A phenylalanine set on a strand, close to a loop bearing cysteine, valine and leucine, was the most distinctive residue of the binding site. It belonged to the target, the ricin B-type lectin domain of the ribosome-inactivating protein SNAI from Sambucus nigra. Every structure and binding outcome described here was computed, and none was measured in an assay.

The target sequence was: VEPLVTFIVGYKQMCLRENGENNFVWLEDCVLNRVQQEWALYGDGTIRVNSNRSLCVTSEDHEPSDLIVILKCEGSGNQRWVFNTNGTISNPNAKLLMDVAQRDVSLRKIILYRPTGNPNQQWITT

The starting design, a 94-residue minibinder, was: DEIERLLRLAEFLFELFQKRLEQSENPEAVFPSGTDAFEQLLEAFKKITPNGSTSRSFFRDDDDDDDDVDIFTKSVLRMMLFFFDEEFEKKKKQ

Folding the sequences together gives this model.
């Protein structure tokens, strides 16, 4: 089964981008053909870098404000994500949501945080 | 500022789905996704505007609460949905 290849649009209508293995992710203006903004959503719940599908969106710590990082896919709950019908992206093990820190895109920090209902926890796939 | 970001995202989505239609042998598979993305965008923007209401204006039921900005934004999105639908019809006739 082919993974779904998509952009992930979040707060302020900006797109999630990766910055290489062991680096944090953040939001930036959406740019067509920018491969760092393309994601492969796998049936196992992983969000992978489309240009290198051995790399996964990861939260290593289940504490609020833990920064989200790209690491090699290892099949752990740290790399499992659910795209919910209410527009949130959750890590079920942590029971926390993908969140733009402090509702401030200029900080370039994407974290896990408790559900707030605020727009900085809303995400759209294309 | 918010309108500018909205228009850039709408332009991005239009170009993305136009590219997908050009590359696809099955445009019917691409079209529902494109329509859904624009509709989700519209719904998201309704949440950030003062007029999230379902009733209204003397001319239309929906969205003429108090802000030319909201009307302009919705008109741009409707034009892009119309244009996307037109591109789908062209692809279907190949």

Most initial contacts came from the binder's first helix, whose F12 and L16 lay against target F7 and L32. Each variant was made from, and compared with, the best design so far, termed the baseline.

The first variant combined L9I and R20K. Binder L9 had rested on target V9 and Q13, while R20 had hydrogen-bonded to the backbone of target T126. The pair was predicted to impair binding severely, and no reliable pose emerged. Isoleucine branches nearer the backbone and lysine offers fewer hydrogen-bond donors, so either might have upset the fit.

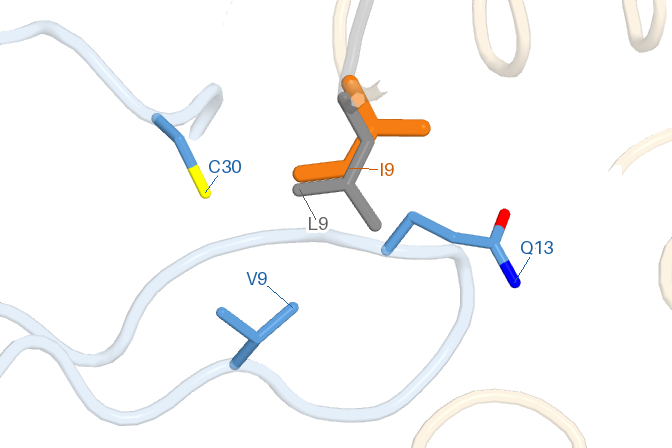
L9I beside target V9, Q13 and C30, with the old side chain gray, the new one orange and target residues blue. Throughout, dashed lines are the polar contacts of just the one model drawn; the text follows the consensus of the predictions, so the two can differ.

L9A changed the same leucine alone, at its contact with target V9 and Q13. The result was a predicted loss, again without a dependable pose. Alanine was probably too small to supply the leucine's packing.

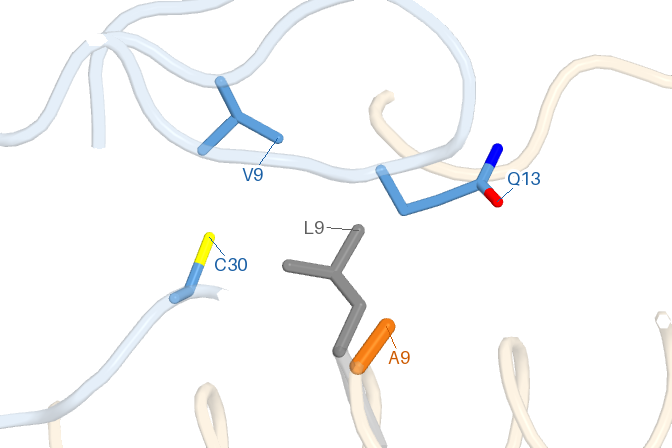
L9A beside target V9, Q13 and C30.

D68V and K74M replaced fourth-helix residues that had no lasting contact with the target. Together they were predicted to improve binding greatly, and became part of the baseline. The binder shifted: M74 settled against target G10, Q13, Q122 and I124, while binder D67 formed a salt bridge with target R103, hydrogen-bonded to Y11 and touched P119. Some first-helix packing was lost, and V68 stayed clear of the target. Methionine's flexible, uncharged chain plausibly suited the patch better than lysine, though its contribution was not isolated.

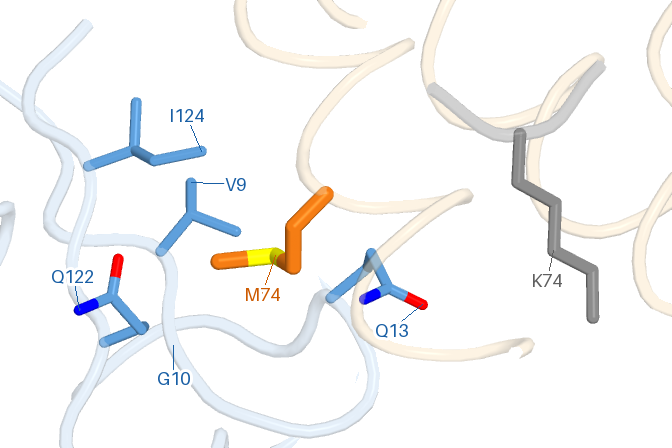
K74M near target V9, G10, Q13, Q122 and I124, with the old binder laid onto the new pose.

The next variant carried E15N, D63L, D67L and D70R. Binder E15 and D63 had only grazed target L32 and R103, respectively. D67 had held target Y11, R103 and P119, and D70 had lain on Y11 while hydrogen-bonding to Q13 and the K12 backbone. A large predicted loss followed. The pose moved, leaving the new residues at 63, 67 and 70 without stable contacts. Removing acids and adding arginine near target K12 and R103 probably spoiled the charge match.

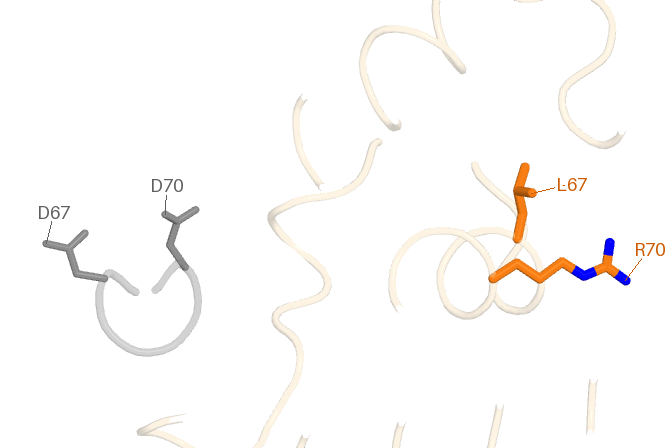
D70R and D67L, with the old binder laid onto the new pose and no target residue close enough to draw.

L9W enlarged the binder leucine that now rested on target Q13. It was predicted to be very harmful, and the complex could not be modelled with confidence. With both alanine and tryptophan disfavored, the position seemed to need something of leucine's size.

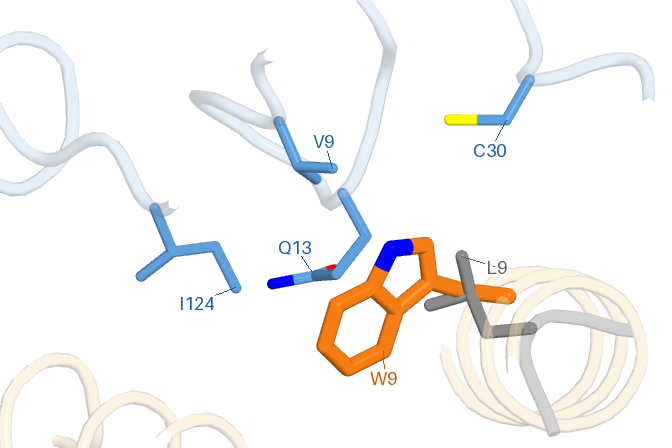
L9W beside target V9, Q13, C30 and I124.

D85R reversed the charge of a binder residue that only brushed target T126. This was predicted to impair binding sharply. R85 found no steady partner, and in the shifted pose binder D67 lost target Y11, R103 and P119. The local contacts did not explain so wide a change.

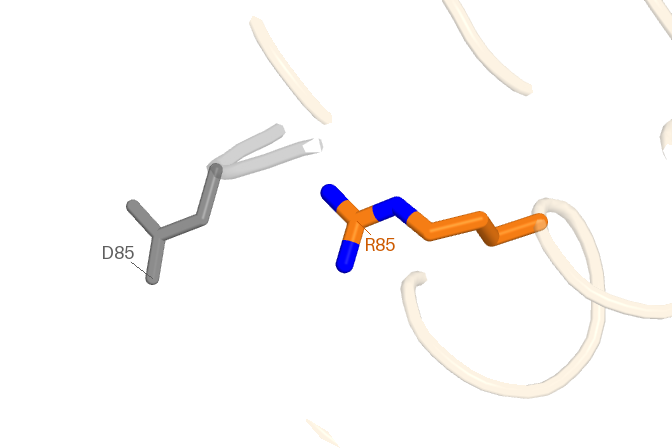
D85R, with the old binder laid onto the new pose and no target residue close enough to draw.

L7E, T54A, D70E and I71F came together. Binder L7 and T54 had no regular target contacts, D70 engaged target Y11, K12 and Q13, and I71 touched P119. The set gave a predicted gain and was carried forward. E70 kept the aspartate's contacts and added target P119, while F71 spread across N118, P119 and Q122, although binder D67 lost its hydrogen bond to Y11. E7 and A54 remained off the target. The longer acid and broader ring probably covered this surface more fully, but neither could be credited alone.

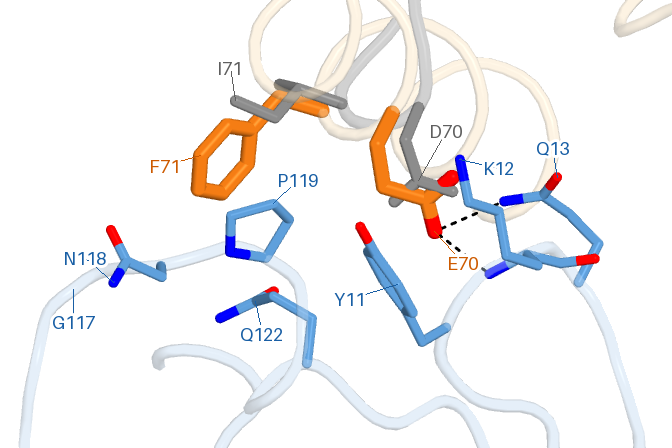
D70E and I71F among target Y11, K12, Q13, G117, N118, P119 and Q122.

S33R altered a binder loop residue that by now had no persistent target contact. The replacement was predicted to be helpful and joined the baseline. The arginine made no steady contact either, so the interface offered no explanation.

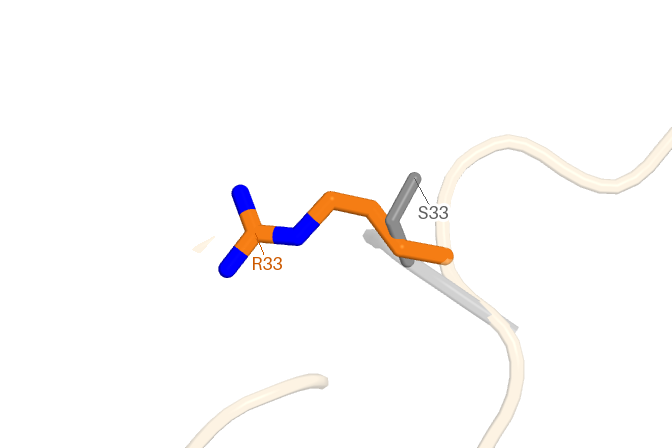
S33R, with no target residue close enough to draw.

A29V, A54K, F71I and M74N followed. Neither binder alanine had engaged the target, whereas F71 had covered target N118, P119 and Q122, and M74 had contacted G10, Q13, Q122 and I124. Binding was predicted to be greatly impaired. I71 scarcely reached target P119, and N74 hydrogen-bonded to Q13 and kept I124 but lost G10 and Q122. The new polar bond apparently did not repay the reduced packing.

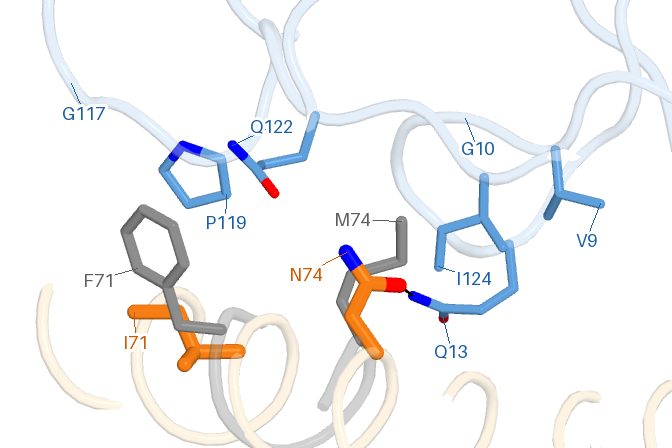
M74N and F71I near target V9, G10, Q13, G117, P119, Q122 and I124.

L16Y and F17I changed neighbors in the first helix, where L16 had lain on target F7 and L32, and F17 had just skimmed T126. The predicted loss was large. Y16 kept both contacts and added packing and hydrogen bonds with target T126, while I17 had no stable partner. The contacts did not account for the loss, though tyrosine's bulk or altered packing within the binder might have contributed.

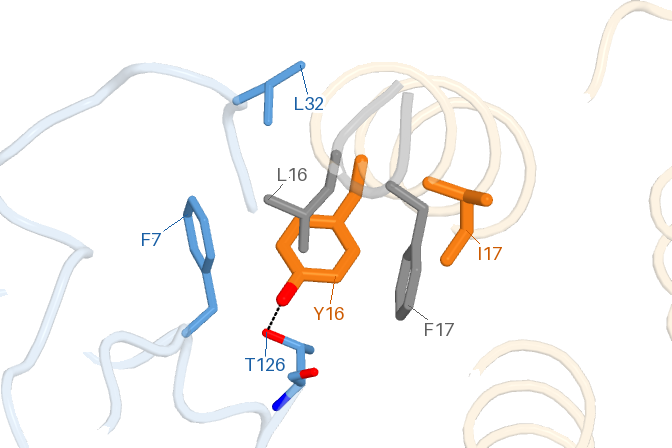
L16Y and F17I near target F7, L32 and T126.

F84L and K92L replaced fourth-helix residues with no sustained target contact. The combination was predicted to be highly harmful. Neither leucine engaged the target, yet the pose shifted and binder D67 lost target R103 and P119. An indirect effect on the binder's own packing was possible.

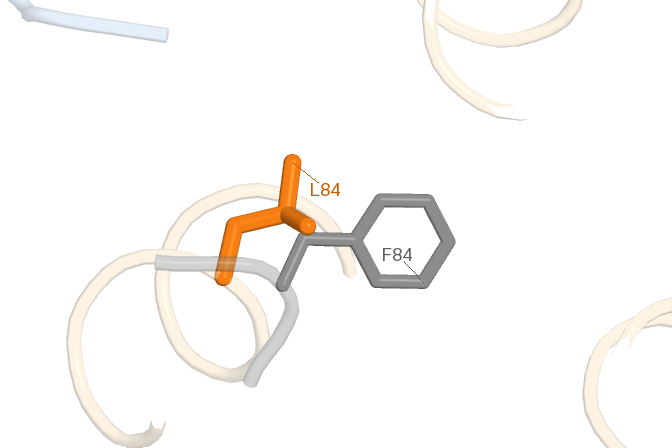
F84L, with the old binder laid onto the new pose and no target residue close enough to draw.

The next variant paired L13Q with E15D. Binder L13 had pressed against target T126, and E15 had lightly touched L32. These replacements were predicted to impair binding substantially. The new glutamine hydrogen-bonded to target T126, but the binder moved, separating its D67 from target R103 and P119 and its E70 from Y11. Lost nonpolar packing, or aspartate's poorer support for a helix, might have been responsible.

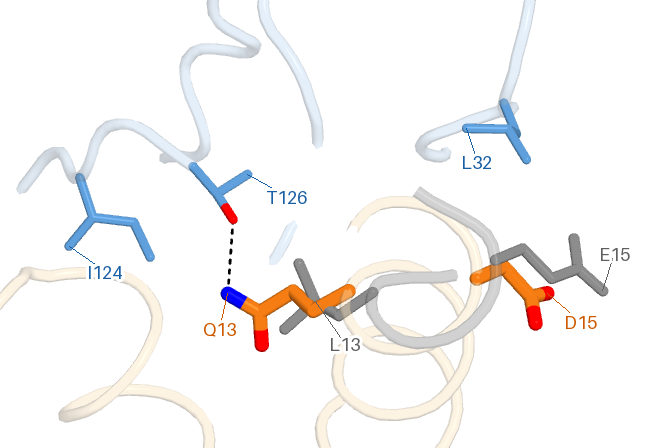
L13Q and E15D near target L32, I124 and T126.

L6A and E22R affected first-helix residues without consistent target contacts. They brought a large predicted loss. The new residues also stayed off the target, leaving the cause unclear.

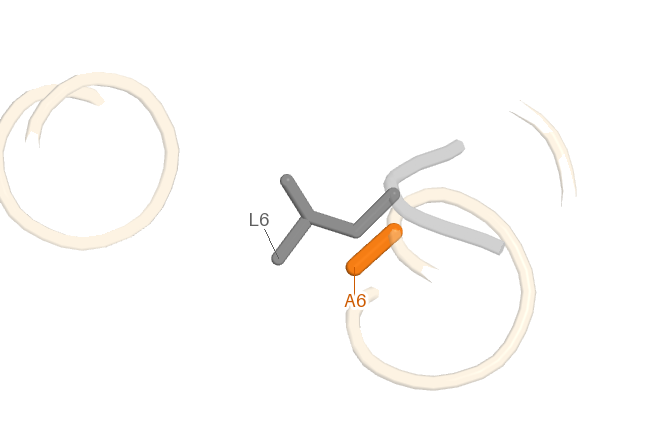
L6A, with no target residue close enough to draw.

D85R was then tried on the current baseline, where the aspartate still only brushed target T126. This time it was predicted to be harmless, with no clear gain, and was not kept. R85 hydrogen-bonded to the backbone of target T125, and the pose held. Its effect thus appeared to depend on the rest of the binder.

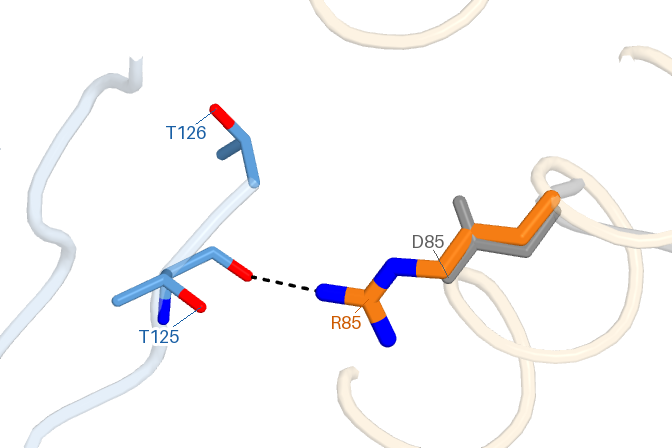
D85R beside target T125 and T126.

E15W, L16I, F71N and M74N spanned both contacting helices. Binder E15 had grazed target L32, L16 had met F7 and L32, F71 had covered N118, P119 and Q122, and M74 had touched G10, Q13, Q122 and I124. The variant was predicted to be very harmful. W15 gained packing on target L32 and I16 added T126, but N71 hardly reached P119, and N74 retained only Q13 and I124. Shrinking binder positions 71 and 74 had again accompanied a loss, suggesting that their nonpolar bulk mattered.

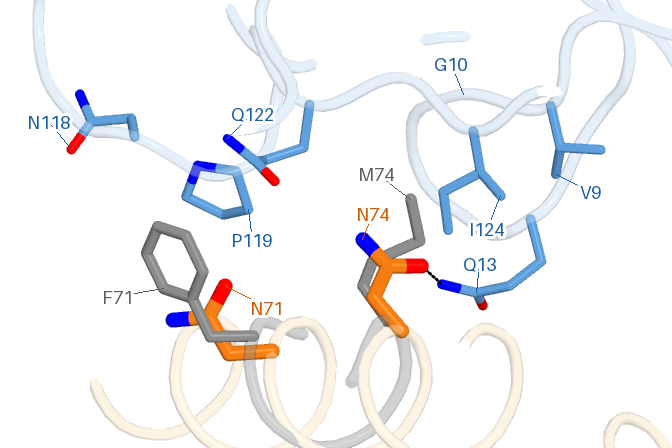
M74N and F71N near target V9, G10, Q13, N118, P119, Q122 and I124.

F12S and F17V each removed an aromatic ring. Binder F12 had nestled against target F7, C30, V31 and L32, whereas F17 had made only glancing contact with T126. A large predicted loss resulted, with no trustworthy pose. Serine's inability to cover the hydrophobic patch was the likelier cause, although the two replacements were not separated.

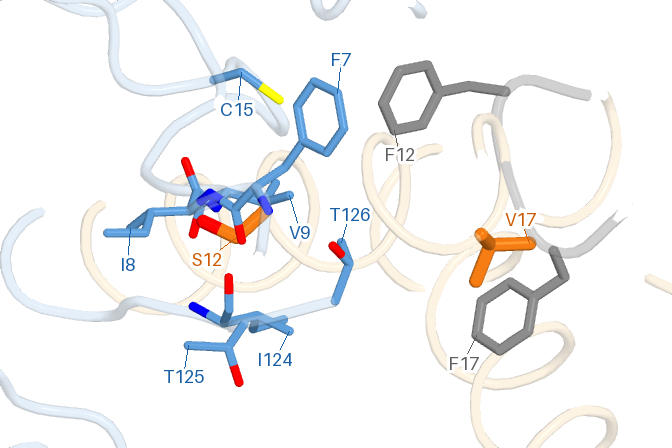
F12S and F17V, with the variant laid onto the earlier pose near target F7, I8, V9, C15, I124, T125 and T126.

R5N was combined with L77E. Despite their like charges, binder R5 had lain along target K12, hydrogen-bonding to its backbone and to Q13, while L77 had covered target V9 and I124. The pair was predicted to impair binding strongly. N5 merely touched target Q13, E77 lost contact, and the shifted pose broke binder D67's salt bridge with target R103. Asparagine probably lacked arginine's reach, and a charged glutamate was poorly suited to the nonpolar patch.

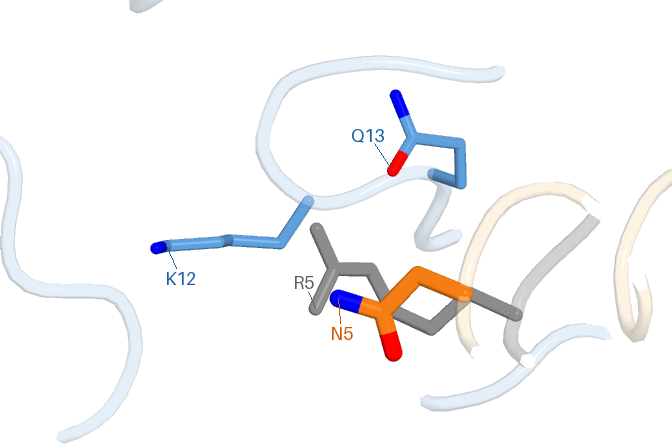
R5N beside target K12 and Q13.

R20T and T73P replaced the binder's hydrogen-bond donor to the target T126 backbone and a threonine resting on target Q13. The outcome was a severe predicted loss, and no convincing pose was found. Threonine might have been too short to reach T126, and proline could have distorted the fourth helix.

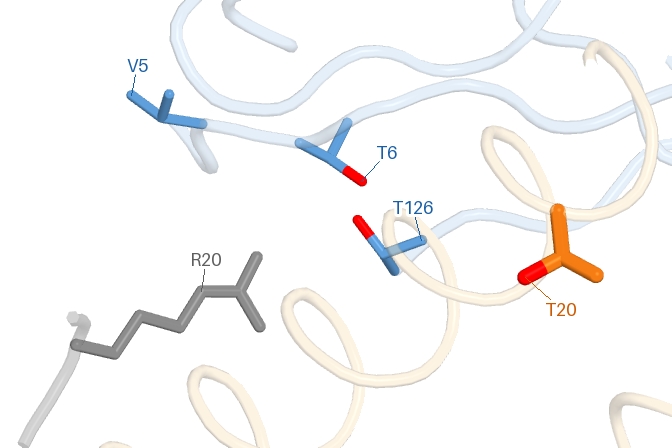
R20T, with the variant laid onto the earlier pose near target V5, T6 and T126.

K19M replaced a binder lysine that had hydrogen-bonded to target N33. It was predicted to leave binding essentially unchanged and was not adopted. M19 only skimmed target L32 and N33, suggesting that the hydrogen bond had contributed little.

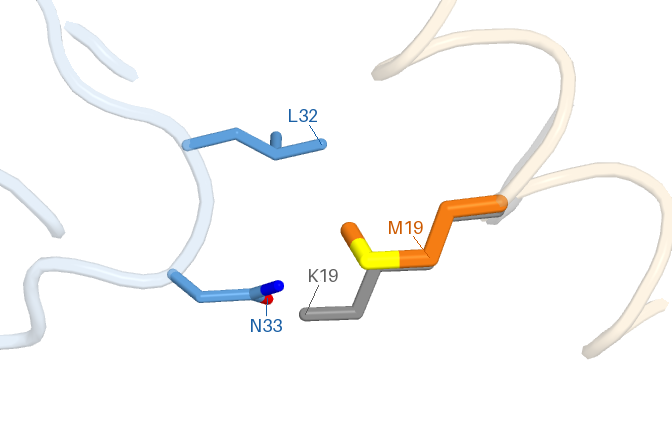
K19M beside target L32 and N33.

The best design overall therefore carried L7E, S33R, T54A, D68V, D70E, I71F and K74M. It was predicted to bind far better than the starting design, with a confidently modelled interface.

Its sequence was: DEIERLERLAEFLFELFQKRLEQSENPEAVFPRGTDAFEQLLEAFKKITPNGSASRSFFRDDDDDDDVVEFFTMSVLRMMLFFFDEEFEKKKKQ

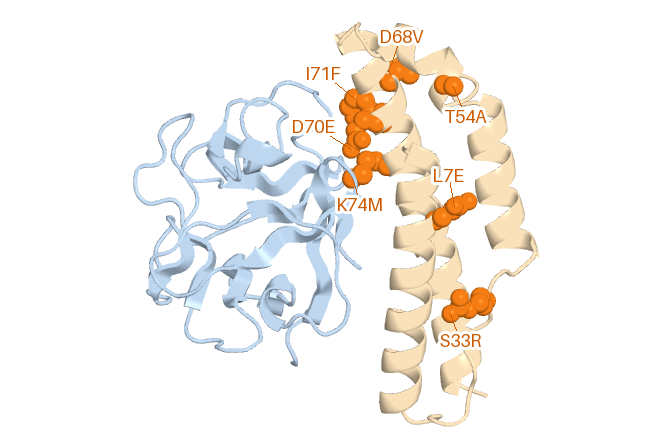
The final complex, with the target pale blue, the binder pale orange and side chains that differ from the start shown as orange spheres.

Taken together, the predictions favored two binder helices presenting well-fitted nonpolar side chains. On the first, these were an aromatic residue at 12 against target F7 and the C30–L32 loop, and leucines at 9, 13 and 16 against target Q13, T126 and the F7/L32 patch, respectively. On the fourth, they were an aromatic ring at 71 over target P119, methionine at 74 between G10 and I124, and leucine at 77 on V9 and I124. The favored polar contacts came from acids at binder 67 and 70, facing target R103 and the Y11–Q13 segment, and arginines at 5 and 20, reaching the backbones of target K12 and T126. Binder position 19 tolerated losing its hydrogen bond.

The predictions argued against resizing binder L9, removing those acids, trading nonpolar packing for isolated hydrogen bonds, or placing proline in a contacting helix, although much of this evidence came from combined replacements. They also favored caution away from the interface, where replacements were predicted both to improve and to impair binding.